# Working a Nanobody Against a RelE/StbE-Family Toxin

The surface at issue is a patch of a small bacterial toxin, the RelE/StbE-family mRNA interferase from Duganella. One side of the patch runs from Asp44 to Gly49, with Phe45 and His47 at its heart. The other is formed by Phe58, Leu72, Pro74 and Arg75, with Met1 nearby. It offers greasy side chains, exposed backbone and charges of both signs.

Target sequence: MNARWTRRAAQDRKSLFDYIEQRSVEGAISTDEEIRKMATLIADFPHLGHQGRVSGTFEFDITKQIVLVYRLRPRLQVVEFLRVIHTRRDFP

The binder is a nanobody. Its first two loops (CDR1 and CDR2) lie mainly over Phe45 and His47, and its long third loop (CDR3) reaches Pro74 and Arg75.

Starting binder sequence: QVQLVESGGGLVQAGGSLRLSCTASGYISIIGDMAWYRQAPGKERELVAAINSGGTTLYADSVKGRFTISRDNTKNTVSLQMDSLKPEDTAVYYCNAMVWDLARDRYYRFWGQGTQVTVSS

Predicted starting complex, target first:
């Protein structure tokens, strides 16, 4: 399948990068690279995520603090990434 | 509507081999990725191996070089050849598949019931 990022998910990635960069530039780069790698892996193996909190979505834990939310669009052959959630920032 | 039936589990001595098989049955149009997971007592279920519809494979580090996943798309079957078995491989092995529901345009996840693999020393 092909990966597609919604506008909201792209904004989430940028916001997460900026948040981490304030503490560590290397940490921000490494985390964003891991997000890209996992998104590519999910496009090849959609089953890797667990059932999401929202019906019809899946979630994959990048770390204990960072969750990638996606849905599958099989007719379009697309994995659509909906959110990148940082639990300490976005969910207490 | 869709059932996954595992077979091939059992008791084997360390260094031995087993071949697990899982067949998808029922009202099936298209199967996406298929995988084997395992769960040992007191541990979390972990990915062992996966294979997508294009034949790309993924293995856990602990089984690389010893286990081989394969699929037969004409029979909707996924197999796991397990060689050089160790006591640490003792677990219940579960088949997993993503099946495309054409009417809803969604993949749904299905699990098998599990098959016990026991490796004695």
């Amino acid at each position: 399948m092909n990966a597609r990022w919604t506008r909201r998910a792209a904004q989430d990635r940028k916001s997460l990068f900026d948040y981490i960069e304030q503490r560590s530039v290397e940490g921000a780069i490494s985390t964003d690279e891991e997000i890209r790698k996992m998104a590519t892996l999910i496009a090849d193996f959609p089953h890797l995520g667990h059932q999401g909190r929202v019906s019809g979505t899946f979630e994959f834990d990048i770390t204990k603090q960072i969750v990638l939310v996606y849905r599958l669009r099989p007719r379009l052959q697309v994995v659509e990434f909906l959110r990148v959630i940082h639990t300490r920032r976005d969910f207490p | 509507q869709v059932q996954l039936v595992e077979s091939g589990g059992g008791l084997v001595q360390a260094g031995g081999s087993l071949r697990l098989s899982c067949t998808a049955s029922g009202y099936i149009s298209i199967i996406g990725d298929m995988a084997w997971y395992r769960q040992a007592p007191g541990k979390e279920r972990e990915l062992v191996a996966a294979i997508n519809s294009g034949g790309t494979t993924l293995y856990a580090d602990s089984v690389k070089g010893r286990f081989t996943i394969s699929r037969d798309n004409t029979k909707n079957t996924v197999s796991l050849q397990m060689d050089s078995l160790k006591p640490e491989d003792t677990a219940v092995y579960y088949c997993n598949a993503m099946v495309w529901d054409l009417a809803r345009d969604r993949y749904y996840r299905f699990w098998g019931q599990g098959t016990q693999v026991t490796v004695s020393s």

Every structure and every outcome here is computed from a modelled interface, not measured. The parent is the best design so far; a variant replaces it only when predicted to bind better.

## 1. Ala50Met

Q: Ala50 in CDR2 of the binder packs on the target's Phe45. So if I introduce Ala50Met, does binding go down?

A: Yes, it is predicted to drop, and the parent stays. The model finds no dependable placement for Met50. A longer side chain may be hard to fit here, but no contacts are available to confirm that.

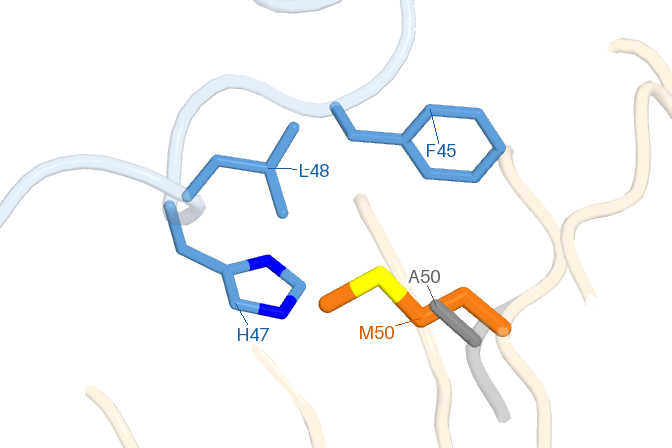
Close-up of Ala50Met near target residues Phe45, His47 and Leu48, with the old side chain in gray, the new one in orange and the target in blue. Only one of the repeated predictions is pictured each time, with dashes for its possible hydrogen bonds; some don't hold up in repeat predictions, and the text doesn't count them.

## 2. Asp105Gly/Tyr107Trp

Q: Both positions are in CDR3. Asp105 forms a salt bridge with target Arg75 and also hydrogen-bonds to its backbone; Tyr107 packs on Met1, Leu72 and Pro74. Describe the change in predicted affinity resulting from Asp105Gly/Tyr107Trp.

A: Predicted affinity falls sharply, so the parent is kept. The new contacts cannot be read with confidence. Glycine has no side chain to pair with Arg75, a likely part of the loss, though this trial cannot separate the two substitutions.

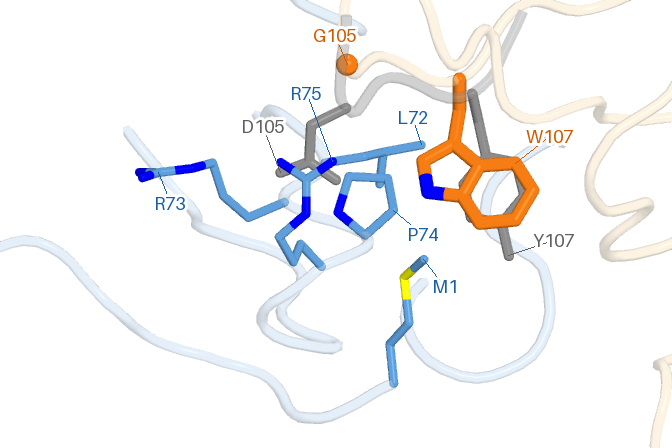
Close-up of Tyr107Trp and Asp105Gly, laid onto the earlier design's pose, with target residues Met1, Leu72, Arg73, Pro74 and Arg75.

## 3. Asn52Phe/Leu102Asp

Q: Asn52 in CDR2 hydrogen-bonds to the backbone of target Asp44 and packs on Phe45. Leu102 in CDR3 makes a hydrogen bond from its own backbone to Arg75. If you can, please tell me: with the Asn52Phe/Leu102Asp variant, does the binder become less sticky toward the target?

A: Yes, much less sticky, by prediction, and the parent stands. Neither new residue is placed reliably. Phenylalanine's side chain cannot hydrogen-bond as asparagine's does, which may contribute; the share owed to Asp102 is unknown.

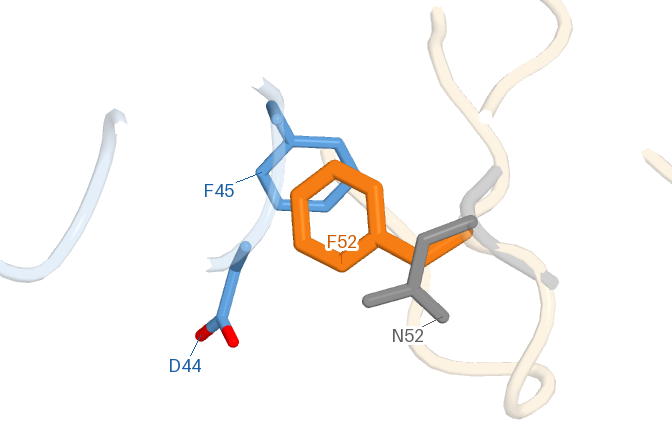
Close-up of Asn52Phe, laid onto the earlier design's pose, with target residues Asp44 and Phe45.

## 4. Gly32His

Q: Gly32 in CDR1 has no steady contact with the target. Is Gly32His harmful or helpful to the complex with the target?

A: Harmful, according to the prediction, so the parent is unchanged. His32 does gain a contact, packing on target Pro46, but neighboring Asp33 loses its hydrogen bond to the backbone of His47. The added bulk may disturb that neighbor, making the trade a poor one.

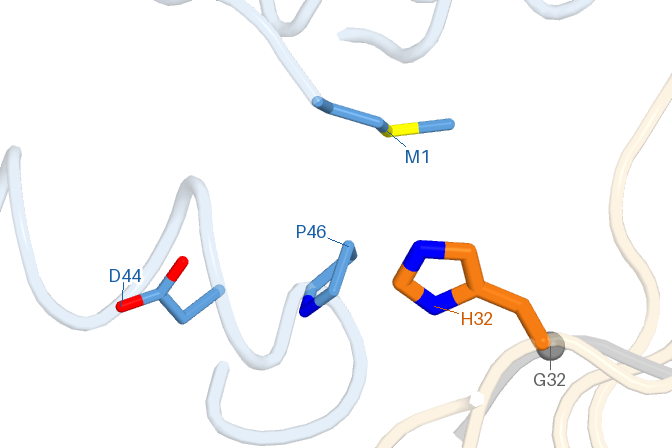
Close-up of Gly32His with target residues Met1, Asp44 and Pro46.

## 5. Asp105Gly

Q: This substitution, seen earlier with a partner, now stands alone. Asp105 still has its salt bridge to target Arg75 and its hydrogen bond to that residue's backbone. Kindly let me know what you would expect Asp105Gly to do to the strength of binding, if anything.

A: Probably weaken it, and by a large margin; the parent remains. The variant's own contacts are uncertain, but the loss now belongs to this one substitution. The likely reason is the missing negative charge opposite a positive arginine.

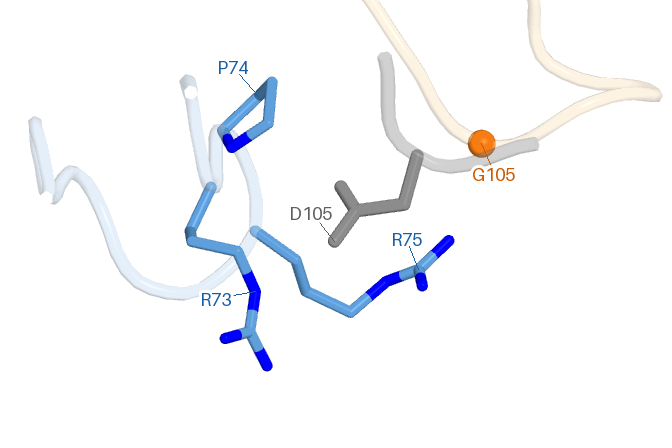
Close-up of Asp105Gly, laid onto the earlier design's pose, with target residues Arg73, Pro74 and Arg75.

## 6. Asn52Asp/Arg106Leu

Q: Asn52 hydrogen-bonds to the backbone of target Asp44 and packs on Phe45, while Arg106 in CDR3 only grazes Gly56 and Pro74. So if I introduce Asn52Asp/Arg106Leu, does binding go down?

A: Yes, the predicted drop is large, and the parent is retained. No trustworthy contacts emerge for either new residue. Asp52 would put a negative charge near the target's own Asp44, a plausible source of repulsion, but Arg106Leu may share the blame.

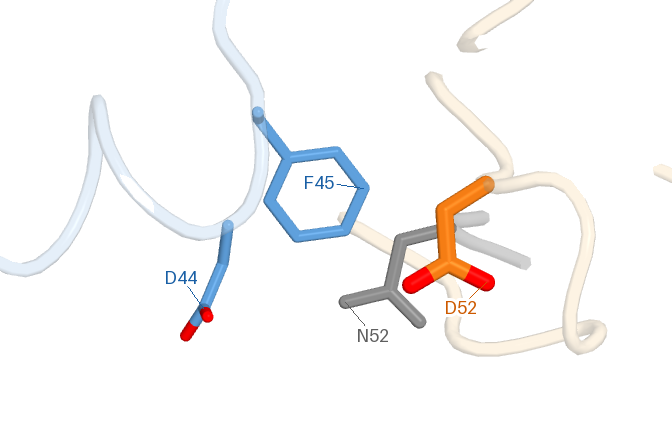
Close-up of Asn52Asp with target residues Asp44 and Phe45.

## 7. Leu102Pro/Asp105Gly

Q: Leu102 gives a backbone hydrogen bond to target Arg75, and Asp105 holds the same arginine through its side chain. Describe the change in predicted affinity resulting from Leu102Pro/Asp105Gly.

A: Predicted affinity falls steeply, leaving the parent in place. The model is unsure where the new residues sit. Asp105Gly is already costly alone, so the loss of its charge probably matters again; what Pro102 adds cannot be told.

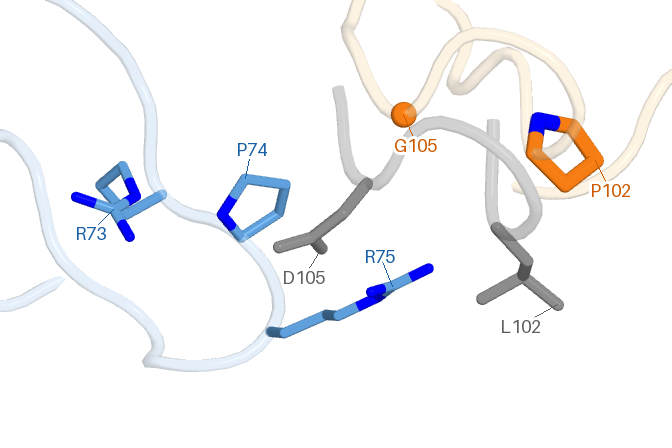
Close-up of Asp105Gly and Leu102Pro with target residues Arg73, Pro74 and Arg75.

## 8. Thr57Val/Met98Tyr/Tyr107Trp

Q: Thr57 in CDR2 just brushes target Phe45. In CDR3, Met98 packs on His47 and Phe58, and Tyr107 on Met1, Leu72 and Pro74. If you can, please tell me: with the Thr57Val/Met98Tyr/Tyr107Trp variant, does the binder become less sticky toward the target?

A: Yes, less sticky, the model predicts, and the parent holds its place. The replacement contacts are unresolved. Two larger aromatic side chains may crowd the surface, but none of the three substitutions can be singled out.

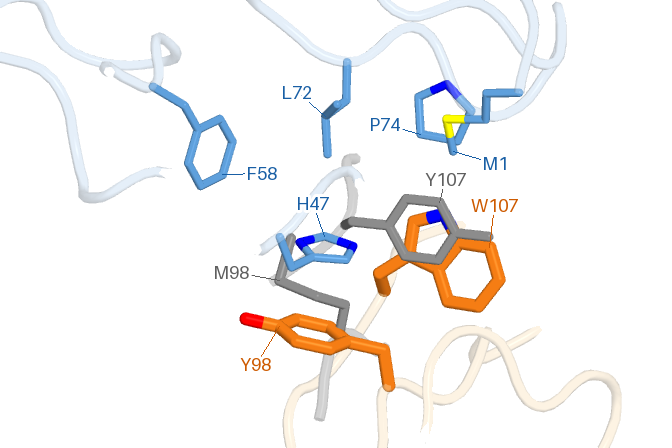
Close-up of Tyr107Trp and Met98Tyr with target residues Met1, His47, Phe58, Leu72 and Pro74.

## 9. Thr56Lys/Trp100Leu

Q: Thr56 in CDR2 packs on target Phe45, and Trp100 in CDR3 packs on Pro74 and Arg75. Is Thr56Lys/Trp100Leu harmful or helpful to the complex with the target?

A: Helpful, by prediction, and both substitutions carry forward into a new parent. Lys56 keeps Phe45 and adds a salt bridge with Asp44, while Leu100 keeps Pro74 but gives up Arg75. The new pairing of opposite charges is a likely contributor, though the two changes are not tested apart.

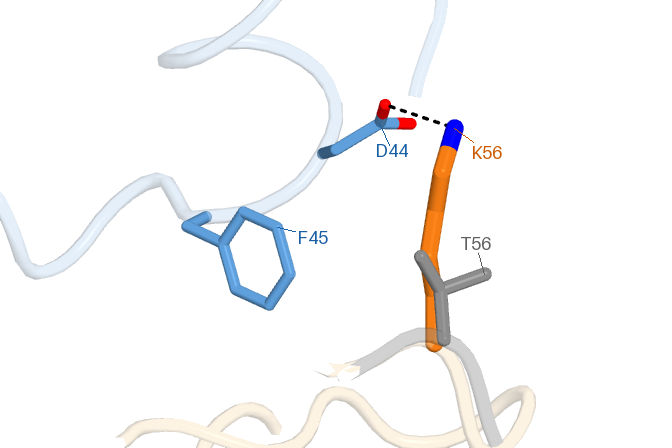
Close-up of Thr56Lys with target residues Asp44 and Phe45.

## 10. Lys56Gln/Leu58Ile

Q: In the new parent, Lys56 packs on target Asp44 and Phe45 and has its salt bridge with Asp44. Leu58, also in CDR2, packs on Leu41, Phe45 and Leu48. Kindly let me know what you would expect Lys56Gln/Leu58Ile to do to the strength of binding, if anything.

A: Probably weaken it, so the parent is kept. Gln56 now only skims Asp44 and Phe45, and Ile58 loses Leu41 while keeping the other two. Glutamine is neutral and cannot form the salt bridge, which may explain part of the fall.

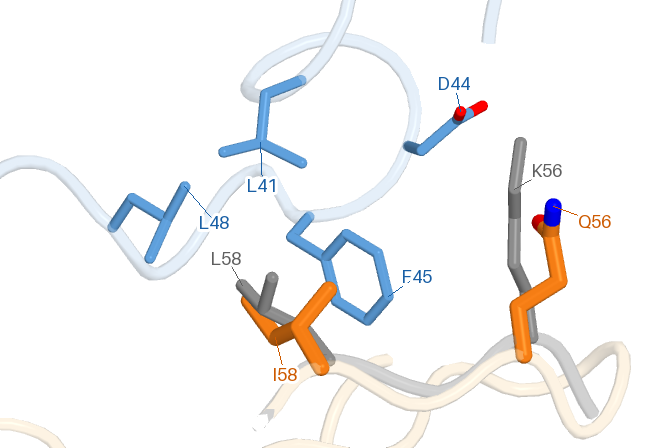
Close-up of Leu58Ile and Lys56Gln with target residues Leu41, Asp44, Phe45 and Leu48.

## 11. Ile51Phe/Asn52Asp/Tyr107Asp

Q: Ile51 in CDR2 lightly touches target Phe45. Asn52 hydrogen-bonds to the backbone of Asp44, and Tyr107 packs on Met1, Leu72 and Pro74. So if I introduce Ile51Phe/Asn52Asp/Tyr107Asp, does binding go down?

A: Yes, it is predicted to drop a long way, and the parent stays. None of the new side chains has a well-defined position. A charged Asp107 suits a greasy area poorly, which may be one cause among three.

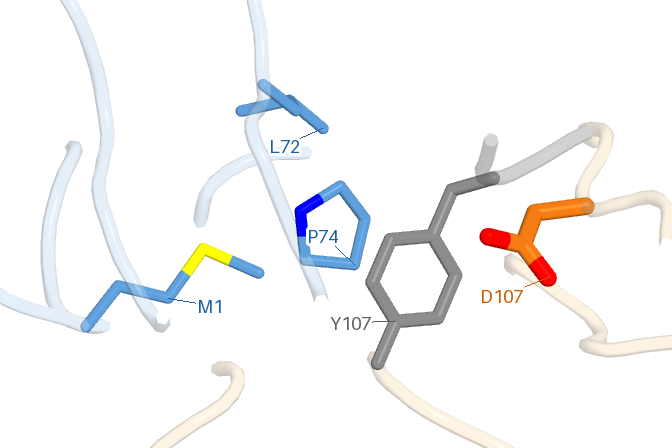
Close-up of Tyr107Asp, laid onto the earlier design's pose, with target residues Met1, Leu72 and Pro74.

## 12. Ala50Met

Q: The first trial's substitution returns, now beside Lys56 and Leu100. Ala50 still packs on target Phe45. Describe the change in predicted affinity resulting from Ala50Met.

A: Predicted affinity rises, and Met50 joins the parent. It packs on Phe45 and also reaches Leu48, so a longer greasy side chain probably covers more greasy surface. Ala35 and Tyr37 lose packing on His47, and Tyr107 loses Met1. Why the same substitution fell in the starting design is not explained by the contacts.

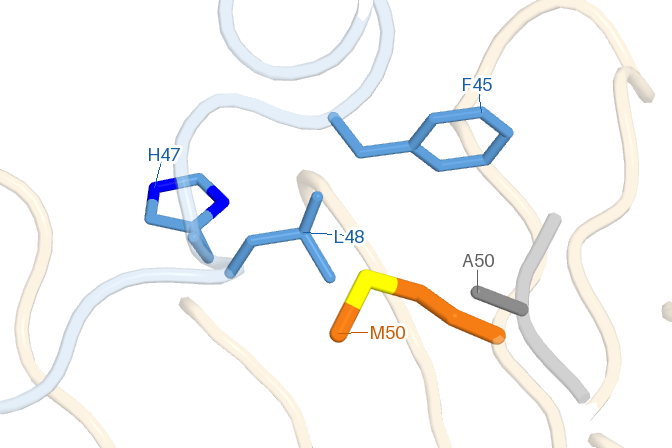
Close-up of Ala50Met in the newer parent, with target residues Phe45, His47 and Leu48.

## 13. Leu58Pro/Arg109Tyr

Q: Leu58 packs on target Leu41, Phe45 and Leu48. Arg109, near the end of CDR3, hydrogen-bonds to the backbone of His47 and Gly49. If you can, please tell me: with the Leu58Pro/Arg109Tyr variant, does the binder become less sticky toward the target?

A: Yes, far less sticky, in the model's estimate, and the parent is unchanged. Neither replacement settles into a clear position. Tyrosine lacks arginine's charge and several hydrogen-bonding groups, a possible reason, but Leu58Pro could matter as much.

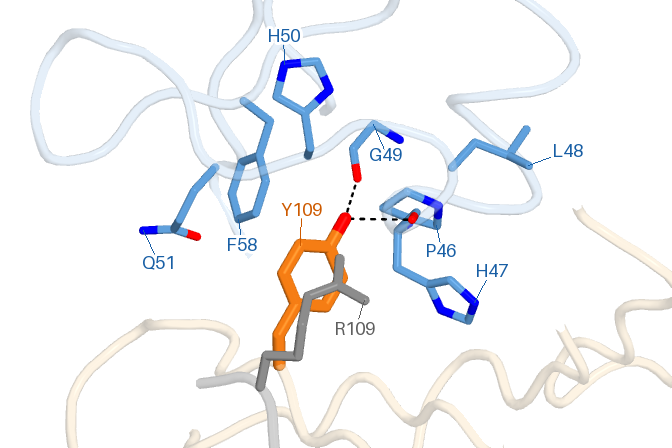
Close-up of Arg109Tyr with target residues Pro46, His47, Leu48, Gly49, His50, Gln51 and Phe58.

## 14. Gly32His/Ile51Tyr

Q: Gly32 now lightly touches target His47, and Ile51 does the same to Phe45. Is Gly32His/Ile51Tyr harmful or helpful to the complex with the target?

A: Harmful, and strongly so by prediction; the parent remains. The new contacts are too uncertain to describe. Both residues become bulkier, so crowding is a fair guess, but the trial does not show which one matters.

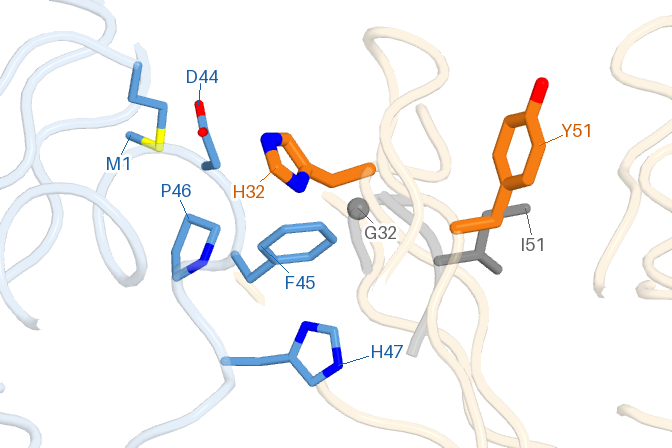
Close-up of Gly32His and Ile51Tyr with target residues Met1, Asp44, Phe45, Pro46 and His47.

## 15. Lys56Val/Arg109Met

Q: Lys56 holds target Asp44 by a salt bridge and packs on Phe45; Arg109 hydrogen-bonds to the backbone of His47 and Gly49. Kindly let me know what you would expect Lys56Val/Arg109Met to do to the strength of binding, if anything.

A: Probably weaken it greatly, so the parent stands. Val56 keeps only Phe45, and Met109 packs on His47 without the hydrogen bonds. Tyr107 regains Met1, which does not make up the difference. Both new side chains are uncharged, and the lost polar contacts are the likely cause.

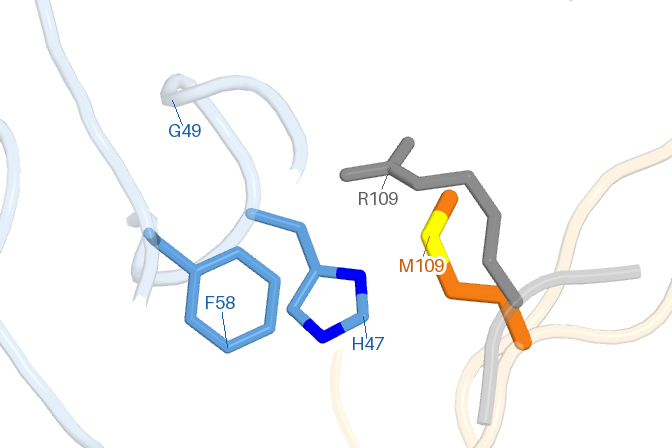
Close-up of Arg109Met with target residues His47, Gly49 and Phe58.

## 16. Gly32His

Q: Gly32, lightly touching target His47, is changed by itself in the current parent. So if I introduce Gly32His, does binding go down?

A: Yes, it is predicted to drop heavily, and the parent is retained. His32 has no reliable placement. The added size may again be awkward in CDR1, but the contacts cannot confirm it.

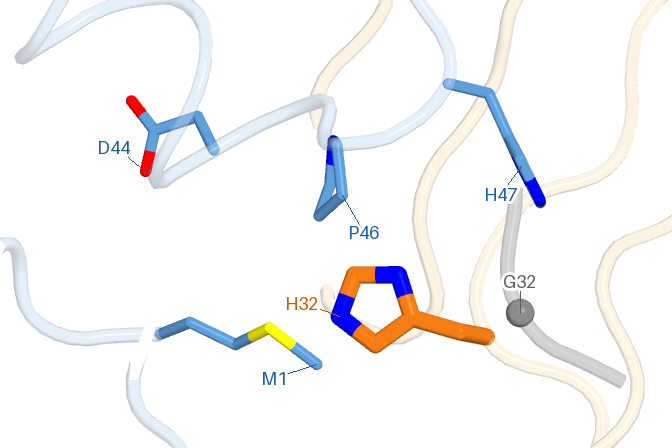
Close-up of Gly32His with target residues Met1, Asp44, Pro46 and His47.

## 17. Gly32His/Met98Gly/Leu102Phe

Q: Gly32 lightly touches target His47, Met98 packs on His47 and Phe58, and Leu102 now merely grazes Arg75. Describe the change in predicted affinity resulting from Gly32His/Met98Gly/Leu102Phe.

A: Predicted affinity rises, and all three substitutions enter the parent. Phe102 packs on Pro74 and Arg75, with a backbone hydrogen bond to Arg75. His32 packs on Met1, while Gly98 barely meets His47. Asp33 moves its packing from Phe45 and His47 to Pro46, and Ala35 and Tyr37 regain His47. Phenylalanine's larger surface probably helps, but the gain belongs to the set.

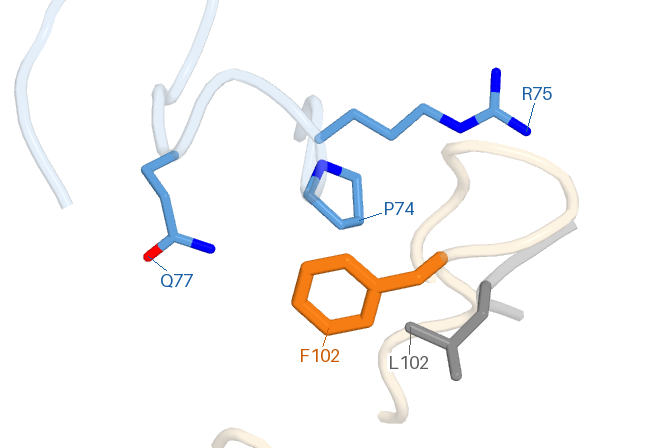
Close-up of Leu102Phe, with the old binder laid onto the new pose, and target residues Pro74, Arg75 and Gln77.

## 18. Asp101Leu/Phe102Ile/Tyr107Leu

Q: All three are in CDR3. Asp101 brushes target Pro74, Phe102 packs on Pro74 and Arg75 with a backbone hydrogen bond to Arg75, and Tyr107 packs on Pro46, Phe58 and Leu72. If you can, please tell me: with the Asp101Leu/Phe102Ile/Tyr107Leu variant, does the binder become less sticky toward the target?

A: Yes, much less sticky, as predicted, and the parent is kept. Ile102 retains only the backbone hydrogen bond, and Leu107 trades Phe58 for His47. Lys56 regains its salt bridge with Asp44, yet Asp33, Ala35 and Tyr37 lose packing. Replacing two aromatic rings with smaller side chains probably costs contact area.

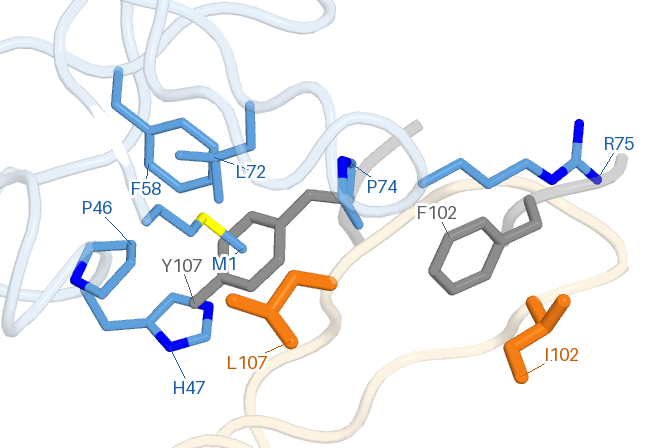
Close-up of Tyr107Leu and Phe102Ile with target residues Met1, Pro46, His47, Phe58, Leu72, Pro74 and Arg75.

## 19. Ala97Asn/Tyr107Phe/Arg109Thr

Q: Ala97 in CDR3 lightly touches target His47, and Tyr107 packs on Pro46, Phe58 and Leu72. Arg109 packs on His47 and Phe58 and hydrogen-bonds to the backbone of Pro46 and Gly49. Is Ala97Asn/Tyr107Phe/Arg109Thr harmful or helpful to the complex with the target?

A: Harmful, with a large predicted loss, so the parent stays. Phe107 keeps its packing and adds His47, and Asn97 changes little. Thr109 keeps its packing but loses both backbone hydrogen bonds. That loss, from a shorter, uncharged side chain, is the likeliest reason, though the substitutions are not separated.

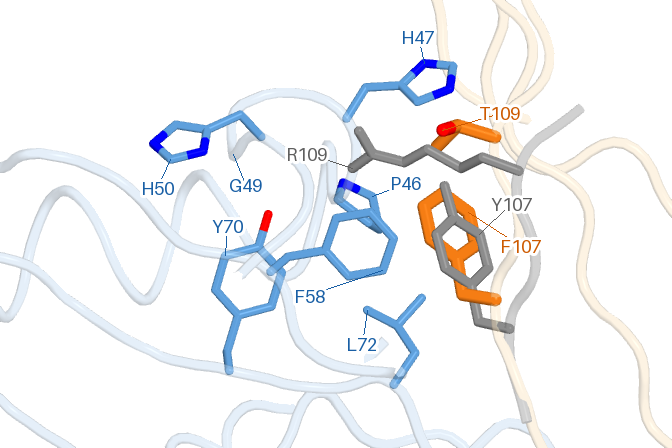
Close-up of Tyr107Phe and Arg109Thr with target residues Pro46, His47, Gly49, His50, Phe58, Tyr70 and Leu72.

## The design that stands at the end

The best design is the parent from trial 17, carrying Gly32His, Ala50Met, Thr56Lys, Met98Gly, Trp100Leu and Leu102Phe. It is predicted to bind far better than the starting design.

Final binder sequence: QVQLVESGGGLVQAGGSLRLSCTASGYISIIHDMAWYRQAPGKERELVAMINSGGKTLYADSVKGRFTISRDNTKNTVSLQMDSLKPEDTAVYYCNAGVLDFARDRYYRFWGQGTQVTVSS

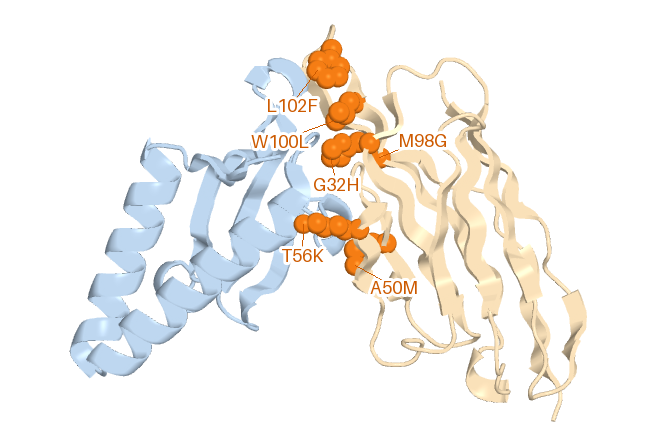
The whole final complex, with the target in pale blue, the binder in pale orange and the side chains that differ from the start as orange spheres.

## What this target wants from a binder

The predictions favor a negative side chain at binder position 105, facing the target's arginines. Asp105Gly alone is very costly, and in the final model Asp105 forms a salt bridge with Arg73 and hydrogen-bonds to the backbone of Arg75. They also favor Arg109, which reaches the backbone of Pro46 and Gly49, and Asn52, which reaches that of Asp44. Every replacement tried at those two positions falls far, but always with partners, so their individual weight is less certain.

Around Phe45 and Leu48, the predictions favor greasy side chains: Leu58, and Met50 once Lys56 and Leu100 are present. A positive residue at 56 looks useful near Asp44, though its salt bridge is absent from the final model, where Lys56 packs on Phe45. Near Pro74 and Arg75, Phe102 looks favorable within its set. Tyr107 is best left alone on present evidence, since Trp, Asp, Leu and Phe all appear in weaker variants, never by themselves.

What to avoid is losing the charge at 105, adding a negative charge at 52 beside Asp44, or trading Arg109 for an uncharged residue. Context matters too: Gly32His falls twice alone yet belongs to a winning set, and Ala50Met reverses its outcome as the parent changes. A substitution that fails once may merit another trial in a new background.